The target was a bacterial toxin of the RelE/ParE family, from a type II toxin-antitoxin system.

Target sequence: MSYRIEWLRSAVRELNALPVPVAMRIGEAVGRLAEKPRPSGCKKLTGHKDLWRIRIGNYRVIYFIGDAIKLVRIEKVSDRKDAYR

Starting antibody Fv: VH: QVQLTESGPGLVAPSQSLSITCTVSGFPLTAYHLHWVRQPPGKGLEWLVVIIDTGSTYYNSALKSRLSISKDNSKSQVFLKMNSLQTDDTAMYYCARIPSNGYWGQGTTLTVSS VL: DIELTQSPATLSVTPGDSVSLSCRASQSIDGYLHWYQQKSHESPRLLIKYASTLESGIPSRFSGSGSGTDFTLSINSVETEDFGMYFCQQFYGDSSTFGGGTKLEIK

Predicted starting complex, target first:
């Protein structure tokens, strides 16, 4: 029951702008969403349909879950400090 | 079931090029990083290169001029090329999905000998 | 490049002993250090990732600690299947390196 992982182009650019060790750690966490799209510590975002967030160190990943089509789409990778802007 | 399998030429002469392929199954290359690591006989591990999930590449600085890595996401294959082989390039060559779930291939032996 | 120095080079112990293996980095790598076990004629096996996170399926007698430059792999009550080589790996900058390894052998 694996979900397909897609990345918005903007999210790829955000990932590639990070230090390599951070980008790799984030990629690892995103890969696990294919098997478990709502892991421990995830949070559904208020005011957004089917948007979720996970945290990795000082960063967060915002993603969409489409259960009917088994899709996880990565929409944003940002520093947690920047999440309120 | 996650699997990684290396395939390569086995024996090559000095000054030739190595071309090896890692074929993966059980996961998409768009979600994981793939590394190449080698191990000379009786010696430790030497990291060579990674191609990350988005396609960016990072190389061992001492070997960068001789290495290239690419992948074909639709075929689930990662390719390593190394030019100008010498006898000290003799080693077991592994592809690995690390440190994610710590999956390694069984390795493929390269012998560089006249 | 960031060098990793593993010590000791060889550690001879009796099953049941508790041991610690050292990995020291030439500069701070925060917690971007991973530990692997390798037995004869086998591929490496991930034990610990990000300094202290135990990989799924690894016995709880293995643990990792440290940050910055000094890292330790601990094995509480060594079992016969634990003998082999142990390597640390860093990936802090835009390249990675492995330590030279510690051989854990039966006394």

The site was a mostly helical surface spanning Val12 to Ala34, together with the strand residues Ile5 and Trp7. Antibody residues carry H: (heavy) or L: (light) and are numbered sequentially along each chain; unprefixed residues are the target's. All structures and binding outcomes here were predicted from models, not measured. Each candidate was made from, and compared with, the best design so far.

## Candidate 1: H:His35

Lysine in place of H:His35, in CDR-H1, was computed to be unfavorable. Neither the starting design nor this variant had a reliable placement on the toxin, so contacts could not explain the result.

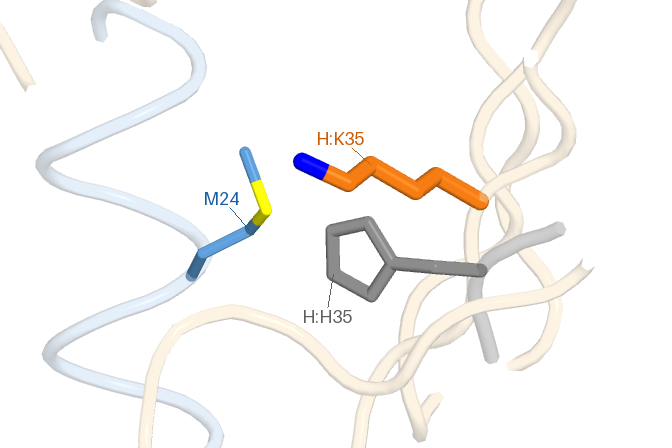
Lysine in place of H:His35 near Met24, with the old side chain gray, the new one orange and target residues blue. Throughout, dashed lines are the polar contacts of just the one model drawn; the text goes by what most predictions agree on, which may be fewer bonds.

## Candidate 2: L:Tyr50 and L:Phe91

Glycine in place of L:Tyr50 (CDR-L2), with tyrosine in place of L:Phe91 (CDR-L3), was computed to be unfavorable. One mutation removed a ring and the other added a hydroxyl, but docking stayed uncertain and their effects could not be separated.

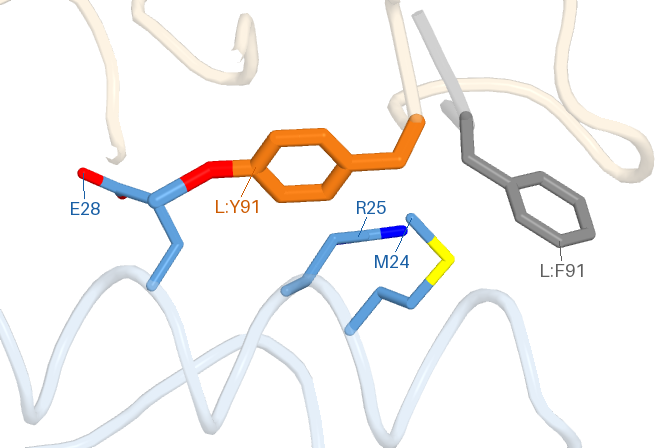
Tyrosine in place of L:Phe91 with Met24, Arg25 and Glu28, the old binder overlaid on the new pose.

## Candidate 3: H:Pro99

In CDR-H3, tyrosine in place of H:Pro99 was computed to be unfavorable. The bulky aromatic brought no dependable binding mode, leaving the cause unknown.

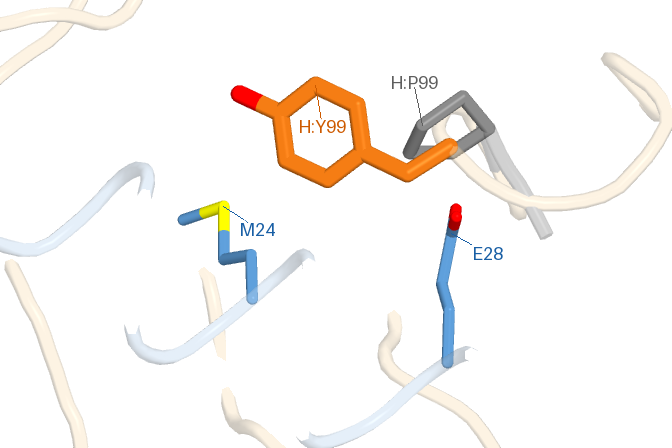
Tyrosine in place of H:Pro99, with Met24 and Glu28.

## Candidate 4: L:Gly93

Tyrosine in place of L:Gly93, in CDR-L3, was computed to be roughly neutral. The antibody's position remained unresolved, and the starting design stayed.

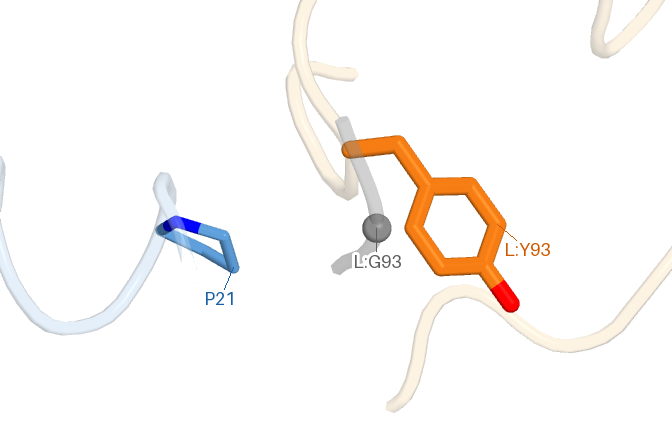
Tyrosine in place of L:Gly93, with Pro21.

## Candidate 5: L:Tyr50

Alanine in place of L:Tyr50 was computed to be unfavorable. This isolated mutation suggested that the tyrosine was useful, although no trustworthy contacts showed why.

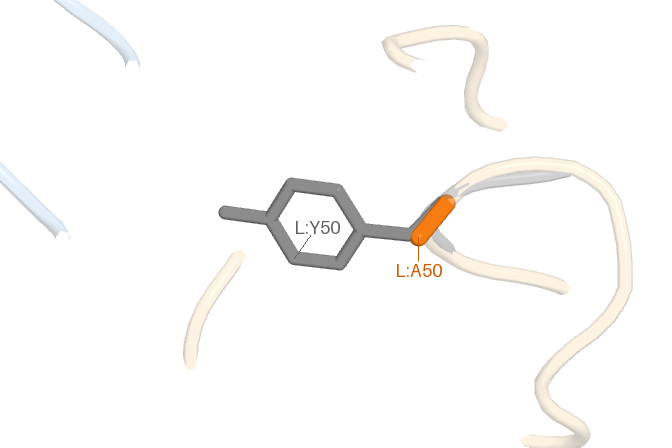
Alanine in place of L:Tyr50, the old binder overlaid on the new pose, with no target residue close enough to draw.

## Candidate 6: H:Pro99 and L:Gly93

Pairing threonine in place of H:Pro99 with aspartate in place of L:Gly93 was computed to be unfavorable. Both CDR3 loops gained a polar group, but there was still no credible interface to interpret.

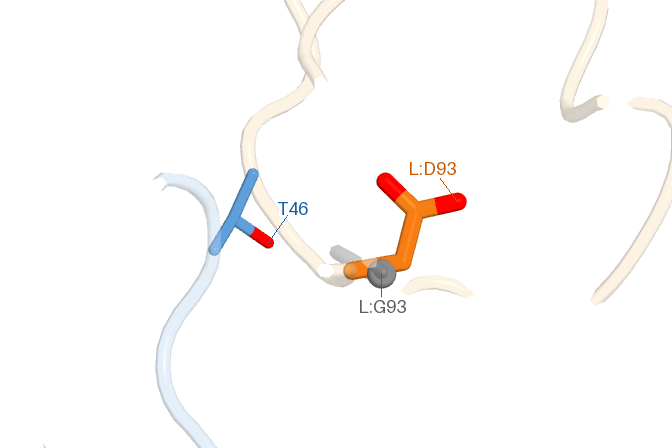
Aspartate in place of L:Gly93 with Thr46, the old binder overlaid on the new pose.

## Candidate 7: H:Pro28 and H:Ser100

Leucine in place of H:Pro28 (CDR-H1), with isoleucine in place of H:Ser100 (CDR-H3), was computed to be favorable, and both were kept. A defined pose now emerged. H:Leu28 grazed Ser2, Tyr3 and Arg4, while H:Ile100 rested against Glu28, plausibly using the nonpolar stem of that glutamate. Neither mutation was tested alone, so the credit belonged to the pair.

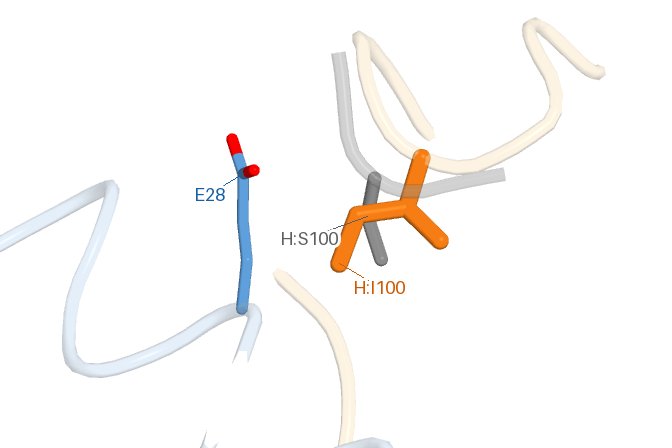
Isoleucine in place of H:Ser100, with Glu28.

## Candidate 8: L:Tyr32

In CDR-L1, isoleucine in place of L:Tyr32 was computed to be unfavorable. The tyrosine had lain against Pro21, and without it the pose became uncertain. Aromatic rings stack well on proline, which a branched side chain probably could not imitate.

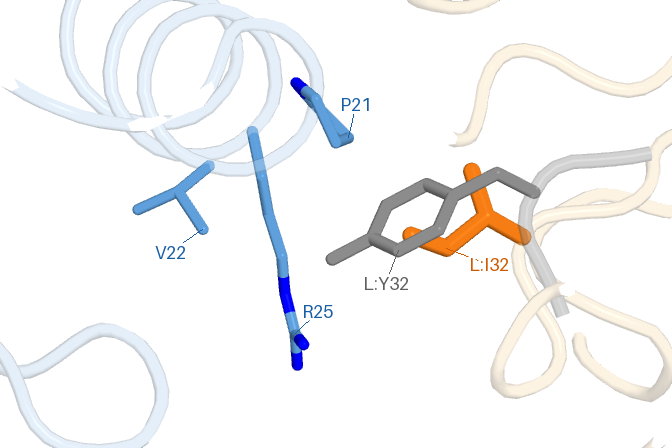
Isoleucine in place of L:Tyr32, with Pro21, Val22 and Arg25.

## Candidate 9: H:Tyr58

Glutamate in place of H:Tyr58, in CDR-H2, was computed to be strongly unfavorable. The ring had covered Val20, and the variant no longer docked reliably. A carboxylate was presumably a poor partner for that nonpolar patch.

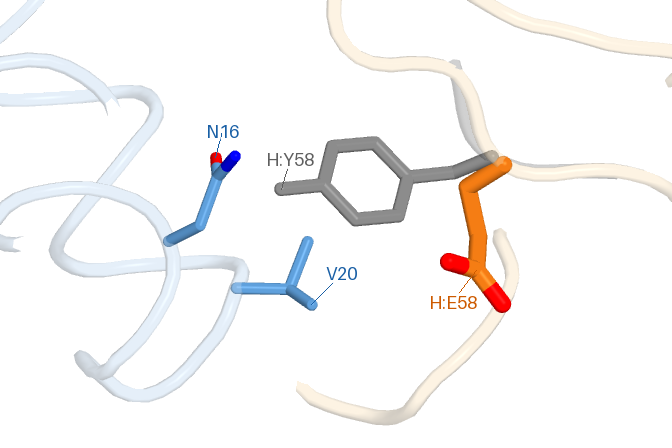
Glutamate in place of H:Tyr58 with Asn16 and Val20, overlaid on the earlier design's pose.

## Candidate 10: L:Tyr50

Histidine in place of L:Tyr50 was computed to be highly unfavorable. In the best design so far, the tyrosine lay against Arg25 and Glu28 and hydrogen-bonded to Glu28. Histidine left no settled pose, perhaps because it was too short to do both jobs.

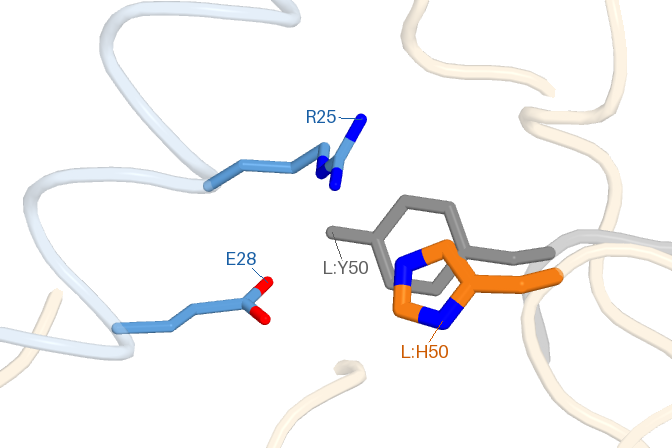
Histidine in place of L:Tyr50 with Arg25 and Glu28, overlaid on the earlier design's pose.

## Candidate 11: H:Ser56 and L:Tyr92

Together, proline in place of H:Ser56 (CDR-H2) and valine in place of L:Tyr92 (CDR-L3) were computed to be strongly unfavorable. The serine had hydrogen-bonded to Asn16, whereas the tyrosine only brushed Pro21. Proline lacks both a hydroxyl and a backbone NH, making it the likelier cause of the lost pose, though it was not isolated.

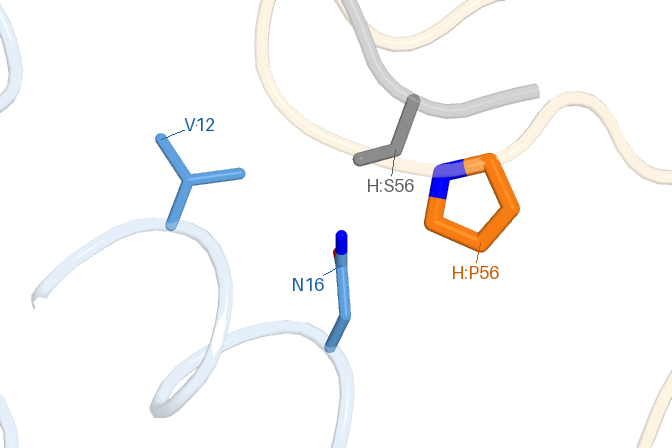
Proline in place of H:Ser56, with Val12 and Asn16.

## Candidate 12: H:Thr30, H:Thr54 and H:Pro99

Serine in place of H:Thr30, isoleucine in place of H:Thr54 and valine in place of H:Pro99, one in each heavy-chain CDR, were computed to be very unfavorable. H:Thr54 had sat against Trp7 and Val12, while H:Thr30 skimmed Ile5 and H:Pro99 skimmed Glu28. The variant could not be placed reliably, and the old contacts singled out no culprit.

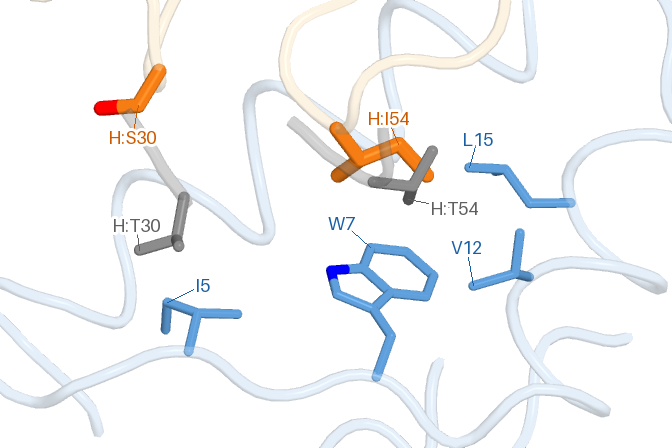
Isoleucine in place of H:Thr54 and serine in place of H:Thr30, with Ile5, Trp7, Val12 and Leu15.

## Candidate 13: H:Ile52

Valine in place of H:Ile52, in CDR-H2, was computed to be sharply unfavorable. The isoleucine had pressed against Met24, and removing just one carbon left the docking doubtful. The fit around that methionine appeared to need the extra reach.

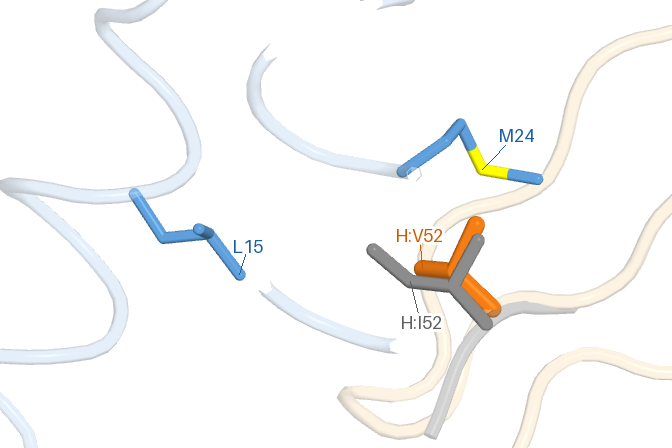
Valine in place of H:Ile52, with Leu15 and Met24.

## Candidate 14: H:Ile100

Proline in place of H:Ile100 was computed to be strongly unfavorable. The defined pose disappeared, and with it the contact with Glu28. Proline may have offered too little surface or bent CDR-H3 out of shape.

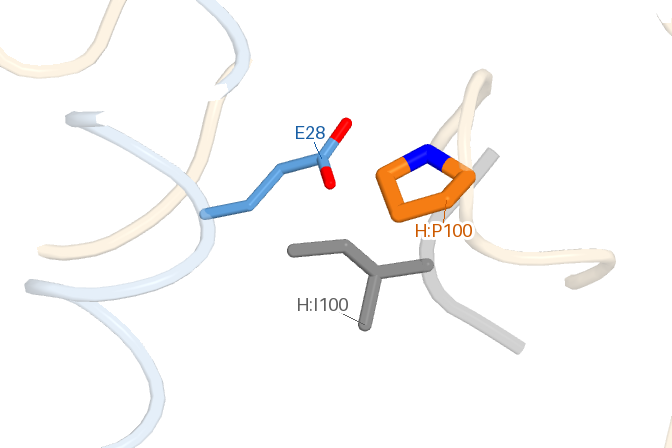
Proline in place of H:Ile100 with Glu28, overlaid on the earlier design's pose.

## Candidate 15: L:Tyr32 and L:Gly93

Glutamine in place of L:Tyr32, alongside histidine in place of L:Gly93, was computed to be highly unfavorable, with no dependable pose. The tyrosine's contact with Pro21 was again at stake, and the glycine had lightly touched Val20 and Pro21. Losing the ring, crowding that corner, or both could have been responsible.

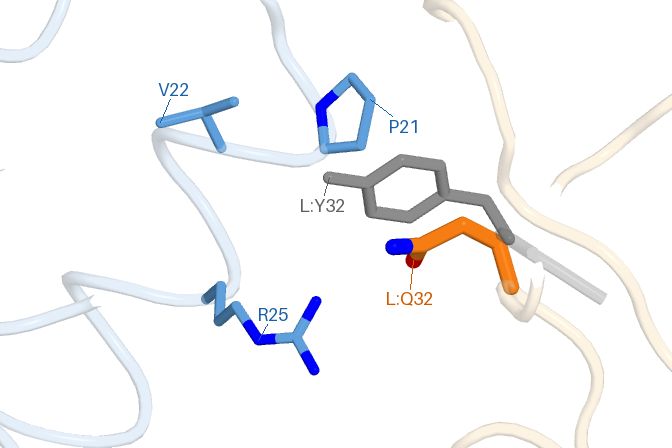
Glutamine in place of L:Tyr32, with Pro21, Val22 and Arg25.

## Candidate 16: H:Asp53

Leucine in place of H:Asp53, in CDR-H2, was computed to be strongly favorable and was carried forward. The aspartate had contacted only Gly27; leucine kept that contact and reached Trp7 and Val30. A helical glycine leaves a shallow hollow, and filling this one with hydrocarbon probably improved packing while avoiding the cost of burying a charge.

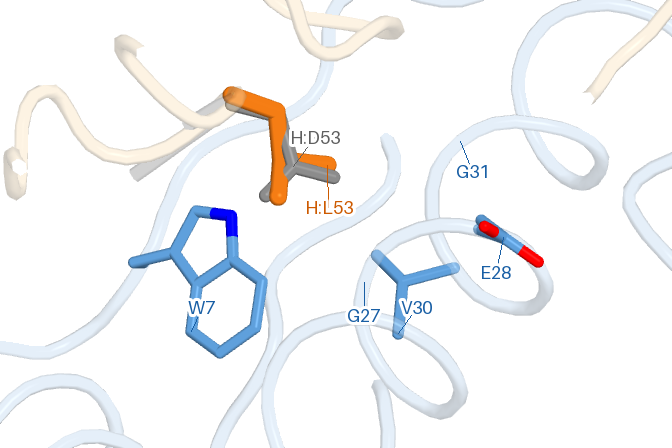
Leucine in place of H:Asp53, with Trp7, Gly27, Glu28, Val30 and Gly31.

## Candidate 17: H:Tyr32, H:Thr54 and H:Pro99

Histidine in place of H:Tyr32 (CDR-H1), isoleucine in place of H:Thr54 and valine in place of H:Pro99 were computed to be favorable, and all three were kept. Where H:Thr54 had by now touched only Trp7, isoleucine added Leu15, extending the hydrophobic contact. H:Val99 met Glu28 more fully than proline had, and H:Ile100 gained Arg32. Neither residue at H:32 held a lasting target contact.

The same isoleucine and valine had appeared in candidate 12, so context seemed to matter. The difference could have come from H:Leu53, H:His32 or keeping H:Thr30.

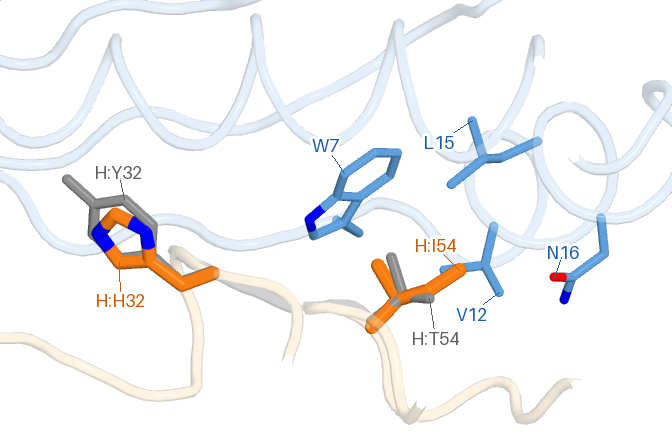
Isoleucine in place of H:Thr54 and histidine in place of H:Tyr32, with Trp7, Val12, Leu15 and Asn16.

## Candidate 18: H:Ile54, H:Val99 and L:Tyr50

Glutamine in place of H:Ile54, arginine in place of H:Val99 and glutamate in place of L:Tyr50 were computed to be strongly unfavorable. The pose became unreliable, and blame could not be divided. Glutamine put a polar group where isoleucine had met Trp7 and Leu15. Arginine might have paired with Glu28 but was much bulkier than valine, and glutamate replaced a hydrogen-bond partner of Glu28 with a like charge.

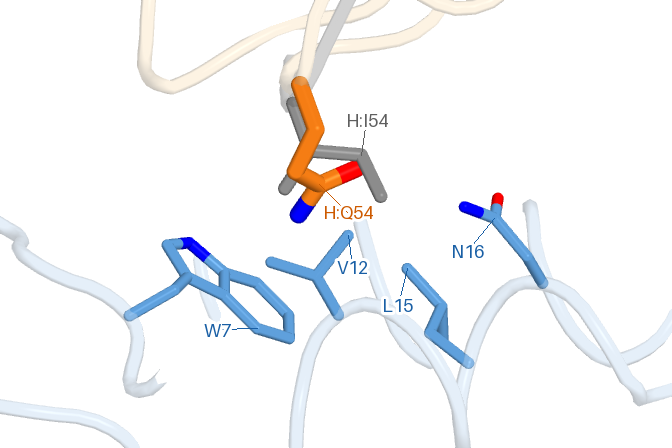
Glutamine in place of H:Ile54 with Trp7, Val12, Leu15 and Asn16, overlaid on the earlier design's pose.

## The resulting design

Candidate 17 was the best overall, with a confidently modelled interface and far better predicted binding than the start. It carried H:Leu28, H:His32, H:Leu53, H:Ile54, H:Val99 and H:Ile100.

Final sequence: VH: QVQLTESGPGLVAPSQSLSITCTVSGFLLTAHHLHWVRQPPGKGLEWLVVIILIGSTYYNSALKSRLSISKDNSKSQVFLKMNSLQTDDTAMYYCARIVINGYWGQGTTLTVSS VL: DIELTQSPATLSVTPGDSVSLSCRASQSIDGYLHWYQQKSHESPRLLIKYASTLESGIPSRFSGSGSGTDFTLSINSVETEDFGMYFCQQFYGDSSTFGGGTKLEIK

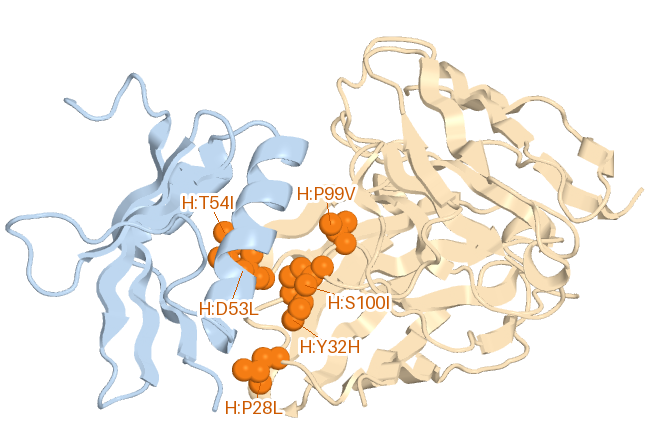
The whole final complex, target pale blue and binder pale orange, with side chains that differ from the start as orange spheres.

## What this target wanted

The predictions favored nonpolar side chains on the patch formed by Trp7, Leu15 and Gly27: leucine at H:53, the clearest single gain, and isoleucine at H:54 in that background. Met24 was surrounded by H:Val50, L:Phe91 and H:His33, which also hydrogen-bonded to its backbone. Small H:Ala31 sat against Gly31.

Aromatic rings were preferred over Val20 and Pro21, at H:Tyr58 and L:Tyr32. Around Arg25, Glu28 and Arg32, the models favored packing by H:Val99, H:Ile100 and L:Tyr50, with the tyrosine also hydrogen-bonding to Glu28. H:Ser56 supplied a polar partner for Asn16.

The predictions argued against replacing those tyrosines, shortening H:Ile52, placing charges on the nonpolar patches, or introducing proline at H:100 and possibly H:56.